Tuning a minibinder against a cytosolic protein

The target is a cytosolic protein, or possibly one domain of it: MSLFKNIFGHSETDKMVSKVNWKPLSDLGQLNEIKDLSHEKTVVIFKHSTRCSVSRMVLKQFENEYKLENKLALYFLDLLEHRDISNEIANSFGIVHQSPQLIVIQNGVAVYNASHESIDANDLGRFF

The starting design is a 64-residue minibinder: SNEKIAYKIENIIAIMMQKGRLEAFKEQLIKYKEQGREEEFEALYKQIKGLQKLIRYFKIELAN

A model of the two together, with the target as the first chain:
């Protein structure tokens, strides 16, 4: 049992802990970093809308079913906060915007996307 | 706690909304079959299965 678990074993931290290591996508410059990284490691962008019940449900299911740990680089985009980034993703990768939407990027291009209830964490193993 | 109750209420509403979508999709599936639109039928069938899985997932969450 680790010292940190004893110190922070209060339920308050359980609400903030995600099983997925999300990197926030909050700046336009990160899209260039994502394209560069995608030549070394598969990148996944999850586009989420806090106003949409299906988006919240799909996100929760995805987080519980995702089992690839850090084998893929996972980015989280809040659509209400970052409409400019969402627009640039559509333009840069040639993908029609949907919400929620999952996009897989390899070698600087989008190789797969799914939206709404078609998003399934179990489909990502083929991109590892 | 009030947070747990709010979470359950939100999930009940979300499940009700998705059940409504599911029924509309099932009605459309029948229409595609009657029209012989096989490609659209298969695509919608897969979408229905995903939505059913999502609904079942959240029903289990409510039972906990």

The site centres on a helical stretch of the target, where hydrophobic V54, M57 and V58 lie among polar and charged S53, R56, K60, Q61, N64 and E65. Target loops add I7, E117, S118 and D120, and helical N122 and D123 complete the surface.

From the binder's first helix, A14 and Q18 rest against target M57, and R21 pairs with target E117. From its second, Q47 and L51 meet target E117, K53 pairs with target E65 and D120, and L54, Y57 and F58 lie along the target helix. All structures and effects on binding here are computed rather than measured. Each design is made from the running best, initially the starting design, and compared with it.

Problem: What does E3K, a charge reversal near the start of the binder's first helix, do?

Solution: It is predicted to leave binding about the same. Neither glutamate nor lysine keeps a steady contact with the target, so the charge here probably matters little. The substitution is not kept.

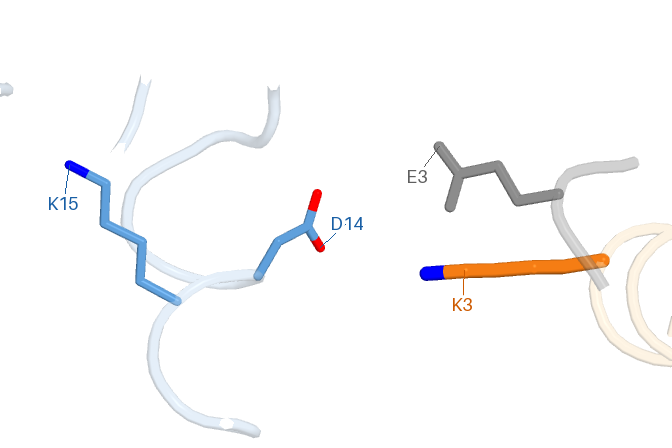
E3K with target D14 and K15, showing the old side chain in gray, the new one in orange and target residues in blue. Each close-up shows one of several predicted models, with close polar atoms joined by dashes; the description keeps to bonds found in a majority of the models.

Problem: How does E3Y+R21T, replacing two charged residues in the first helix, fare?

Solution: This design ranks far worse and is dropped. Binder E3 had no lasting partner, whereas R21 formed a salt bridge with target E117 that short, neutral threonine cannot make. That loss is the likelier cause, but the substitutions came together, and the binder can no longer be placed reliably on the target.

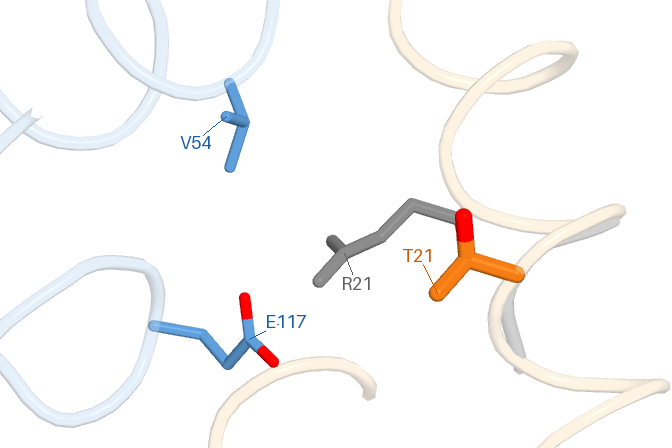
R21T laid onto the earlier design's pose, with target V54 and E117.

Problem: What happens when L54Q puts a polar amide in the second helix?

Solution: The substitution is expected to hurt, so leucine stays. It lay against target M57, V58 and Q61, while glutamine meets target E117 instead. The binder shifts, gaining some contacts but losing others, including Y57's with target N64. An amide probably suits the greasy methionine and valine less well.

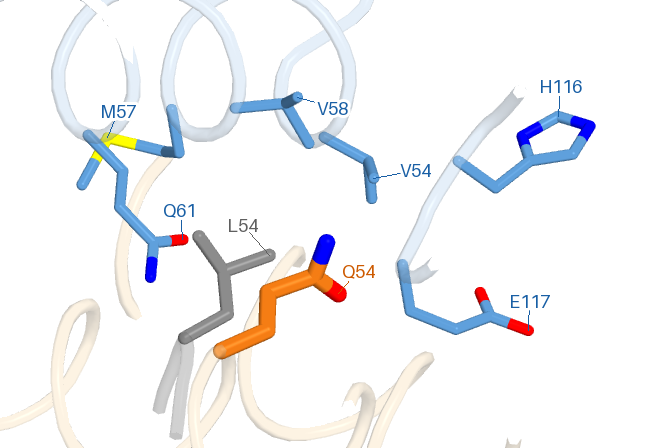
L54Q among target V54, M57, V58, Q61 and E117.

Problem: How does the complex respond to Q18Y, an aromatic ring in the first helix?

Solution: The design ranks about the same and is not carried forward. Glutamine hydrogen-bonded to target S53 and touched target M57; tyrosine leans on target V54. Other contacts are traded, with binder Y57 reaching target M57 as binder A14 leaves it, and the gains and losses may cancel.

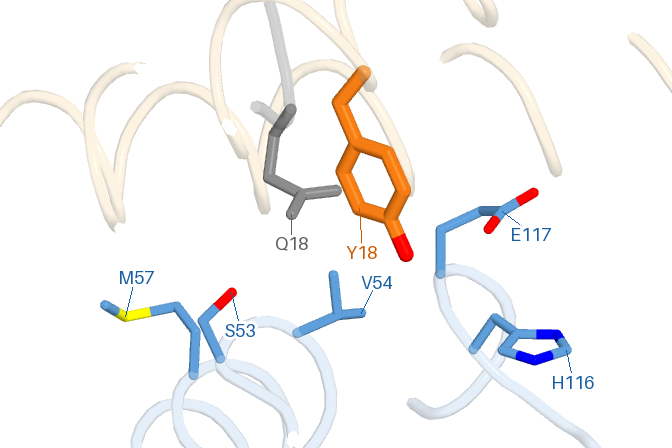
Q18Y with target S53, V54 and M57.

Problem: What comes of E3Q, which neutralizes an acid early in the first helix?

Solution: It is predicted to be harmless but no help. Like glutamate and lysine before it, glutamine finds no regular partner on the target. The starting design remains the running best.

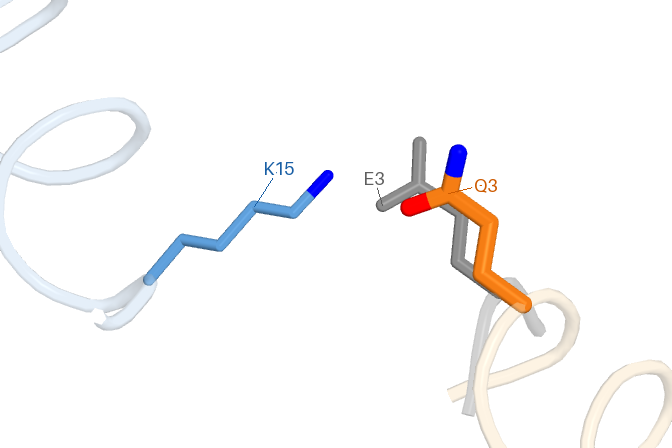
E3Q with target K15.

Problem: What is the effect of R21Y, exchanging a charge for a ring in the first helix?

Solution: It is predicted to impair binding severely and is discarded. Tyrosine cannot replace the salt bridge to target E117, and no dependable arrangement of the complex emerges. With nothing else changed, this points directly to the importance of binder R21.

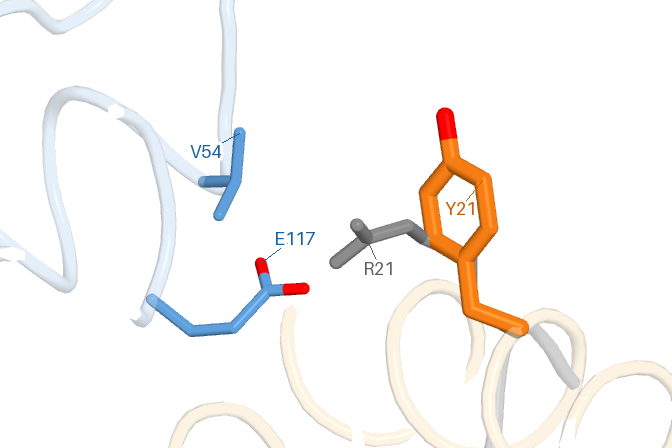
R21Y laid onto the earlier design's pose, with target V54 and E117.

Problem: Where does A14L+K53Y, with one substitution in each helix, rank?

Solution: It ranks worse, and neither change is kept. Binder L14 touches target M57, as alanine did. Binder Y53 lies against target Q61 and E65 and hydrogen-bonds to the latter, but lysine's salt bridges to target E65 and D120 are gone. Losing a positive charge beside these acids is a plausible cause, though the bulkier leucine could contribute.

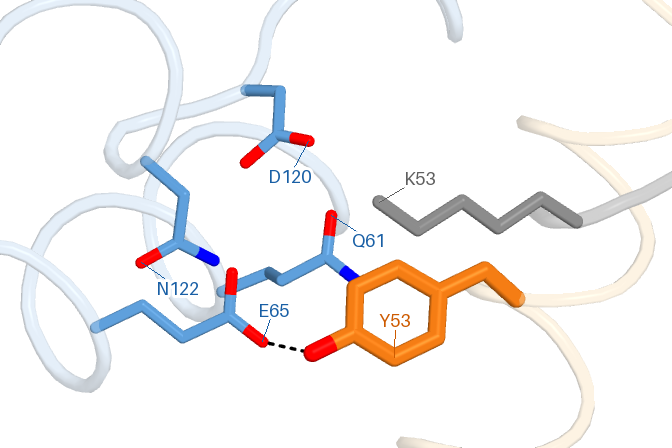
K53Y with target Q61, E65, D120 and N122.

Problem: What follows when L54A trims a second-helix side chain to a methyl group?

Solution: This is predicted to destabilize the complex greatly, and leucine is retained. The binder no longer has a trustworthy modelled position. Alanine is presumably too small to cover target M57, V58 and Q61 as leucine did.

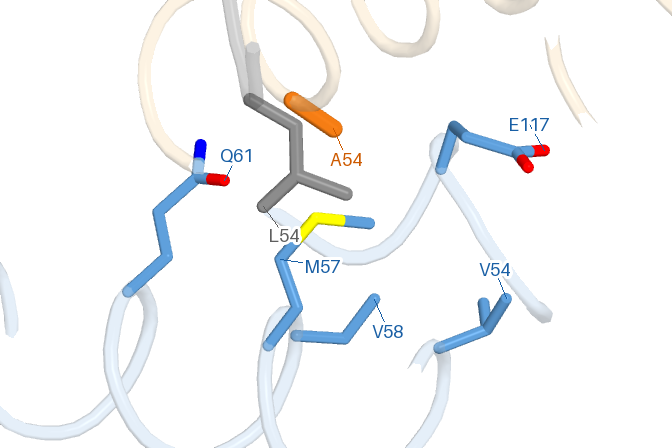
L54A with target V54, M57, V58, Q61 and E117.

Problem: Does K53R, swapping one basic residue for another in the second helix, make a difference?

Solution: It is predicted to improve binding. Arginine preserves the salt bridges to target E65 and D120, fits against that aspartate, and adds a hydrogen bond to the backbone of target I119. Its broad guanidinium group can engage more partners than lysine's amine, which may explain the gain in this setting. K53R becomes the running best.

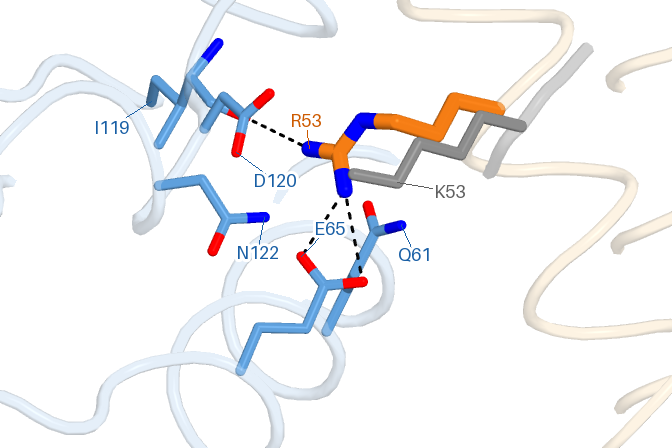
K53R with target E65, I119 and D120.

Problem: And the opposite swap in the first helix, R21K?

Solution: That one is predicted to be harmful, so R21 stays. Lysine still forms the salt bridge to target E117, and the contacts alone do not explain the drop. Arginine's reach or geometry may matter as well as its charge.

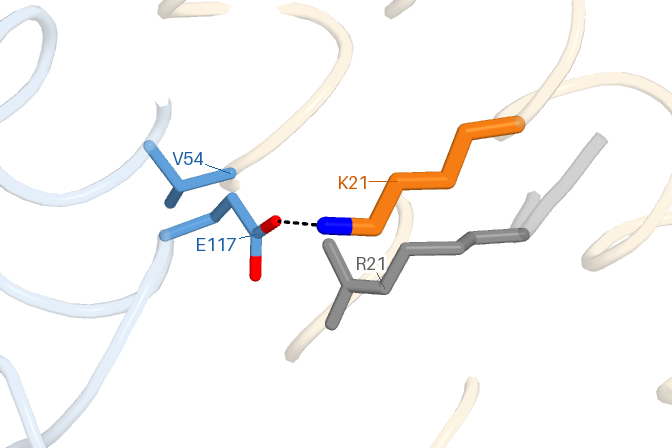
R21K with target V54 and E117.

Problem: What does Q47N+F58I, shrinking two side chains in the second helix, do?

Solution: The pair is expected to hurt badly and is set aside. Binder residue 47 moves its hydrogen bond from target E117 to S118. Binder I58 keeps phenylalanine's contact with target M57 but not with target K60. The binder also shifts, taking A14 and Q18 off target M57. Shorter reach at either position could be responsible.

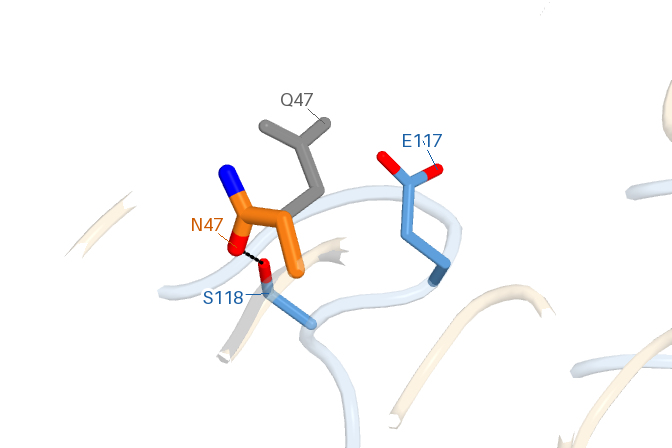
Q47N with target E117 and S118, the old binder laid onto the new pose.

Problem: How does L54I, which replaces a second-helix leucine with its isomer, compare?

Solution: It ranks far worse and is rejected. Isoleucine still touches target M57 but trades target V58 and Q61 for E117. Together with glutamine and alanine, it suggests that this position needs leucine's shape as well as its hydrophobicity, since isoleucine branches closer to the backbone.

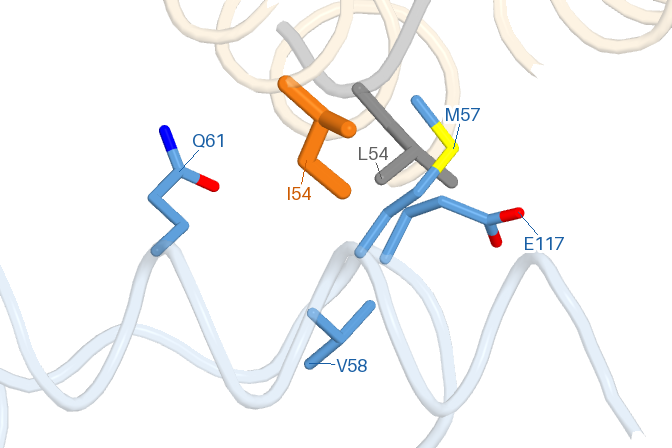
L54I with target M57, V58, Q61 and E117.

Problem: What happens when Y7E turns a first-helix ring into an acid?

Solution: It is expected to make little difference. In the running best, tyrosine hydrogen-bonds to target K60, while glutamate makes no persistent contact. That bond appears to contribute little, and the substitution is not adopted.

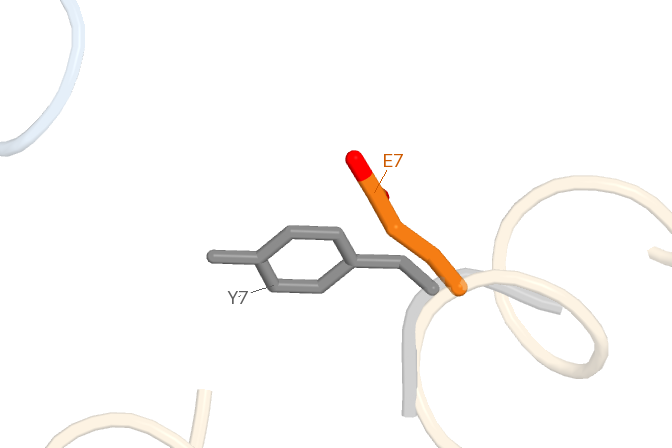
Y7E with the old binder laid onto the new pose and no target residue near enough to draw.

Problem: What about the same exchange in the second helix, Y57E?

Solution: This is predicted to be roughly neutral, leaving the running best unchanged. Tyrosine lay against target Q61 and N64, hydrogen-bonding to the latter; glutamate touches target M57 and Q61. The binder moves, and its A14 and Q18 leave target M57. Possibly in compensation, binder K46 pairs with target D123 and binder F58 reaches target S53 and V54.

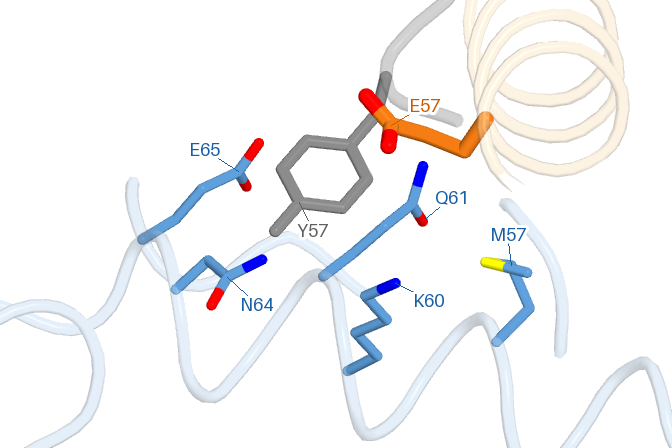
Y57E with target M57, K60, Q61, N64 and E65.

Problem: How does Q18Y in the first helix fare now that the binder carries K53R?

Solution: This time it is predicted to impair binding sharply, and Q18 is retained. Tyrosine again meets target V54 instead of M57. The pose shifts and binder Y57 loses target N64, but most changes resemble those of the earlier, neutral attempt, so they do not clearly explain the difference. A substitution's predicted effect can depend on the surrounding sequence.

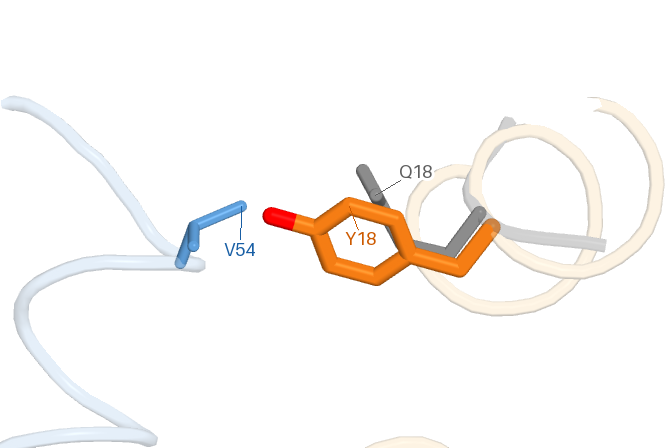
Q18Y with target V54, the old binder laid onto the new pose.

Problem: What does E61D, shortening a second-helix acid by one carbon, do?

Solution: It is predicted to stabilize the complex. Aspartate keeps glutamate's salt bridge to target K60 and also touches target M57. As the binder shifts, its Y57 gains target M57 and a hydrogen bond to target E65, while its A14 and Q18 leave target M57. The shorter acid may let the second helix settle more favorably. K53R+E61D is now the running best.

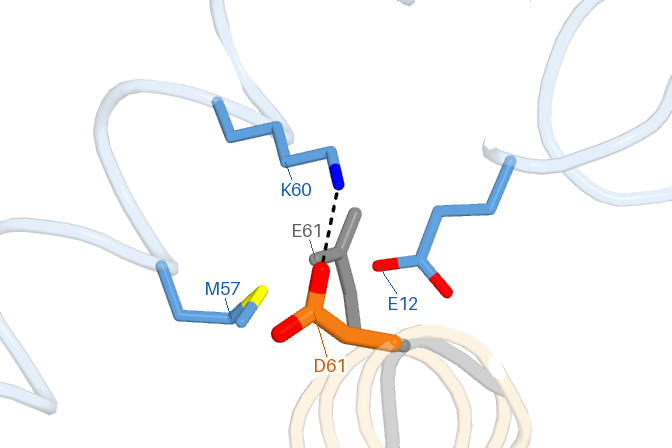
E61D with target E12, M57 and K60, the old binder laid onto the new pose.

Problem: What results from I5L+R53K, which alters the first helix and restores lysine in the second?

Solution: The pair is predicted to be helpful and joins E61D in the running best. Binder residue 5 has no steady hold on the target in either form. Lysine lies against target Q61 and E65 and keeps the E65 salt bridge, but lacks arginine's bridge to target D120 and hydrogen bond to target Q61. These contacts do not account for the gain, and neither substitution can be credited alone.

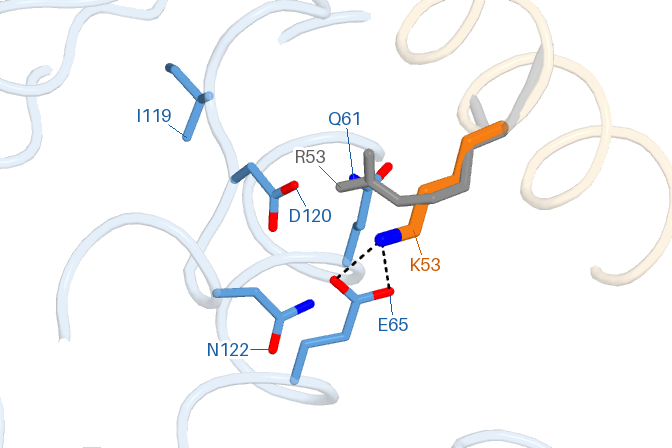
R53K with target Q61, E65, I119 and D120.

Problem: How does N11Y, a larger side chain in the first helix, affect the design?

Solution: It ranks far worse and is not kept. Asparagine only grazed target R56, whereas tyrosine rests on target M57, and binder F58 loses its contact with target V54. The ring may intrude on a surface the second helix already covers.

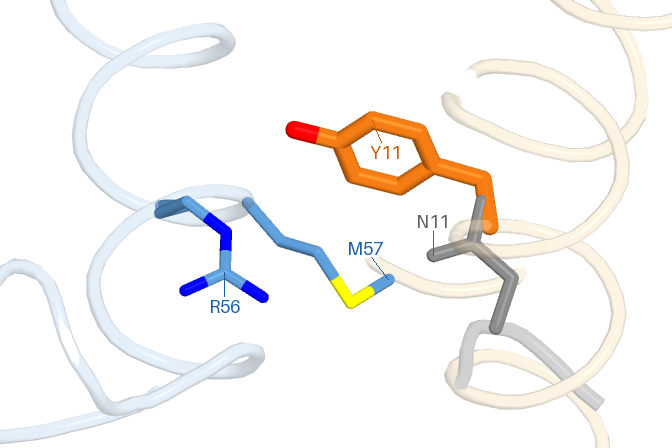
N11Y with target R56 and M57.

The best design overall is I5L+E61D, which ranks far better than the start and has a confidently predicted interface: SNEKLAYKIENIIAIMMQKGRLEAFKEQLIKYKEQGREEEFEALYKQIKGLQKLIRYFKIDLAN

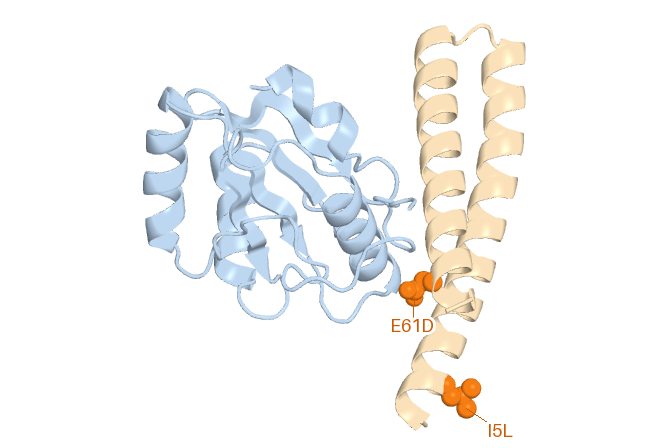
The final complex, with the target in pale blue, the binder in pale orange and side chains that differ from the start as orange spheres.

Against this target, the predictions favor a hydrophobic centre flanked by matching charges. Binder L54 covers target M57 and V58, and leucine is preferred there to the smaller, polar and differently branched residues tried. Beside it, binder F58 covers target S53, V54 and M57. Binder Y57 adds packing and hydrogen bonds to target N64 and E65, although glutamate was tolerated there in an earlier design.

Around that centre, the predictions favor arginine at binder position 21 facing target E117, which binder Q47 and L51 also contact, and a short acid at binder position 61 facing target K60. Binder position 53 appears to suit a positive charge facing target E65, with lysine or arginine serving in different backgrounds. Salt bridges from binder E10 to target R56 and from binder K46 to target D123 complete the rim, though neither position was varied.

The predictions offer little reason to alter binder position 3. They argue against replacing L54 or R21, shrinking Q47 and F58 together, or placing tyrosine at binder position 11 or 18, where it was at best neutral.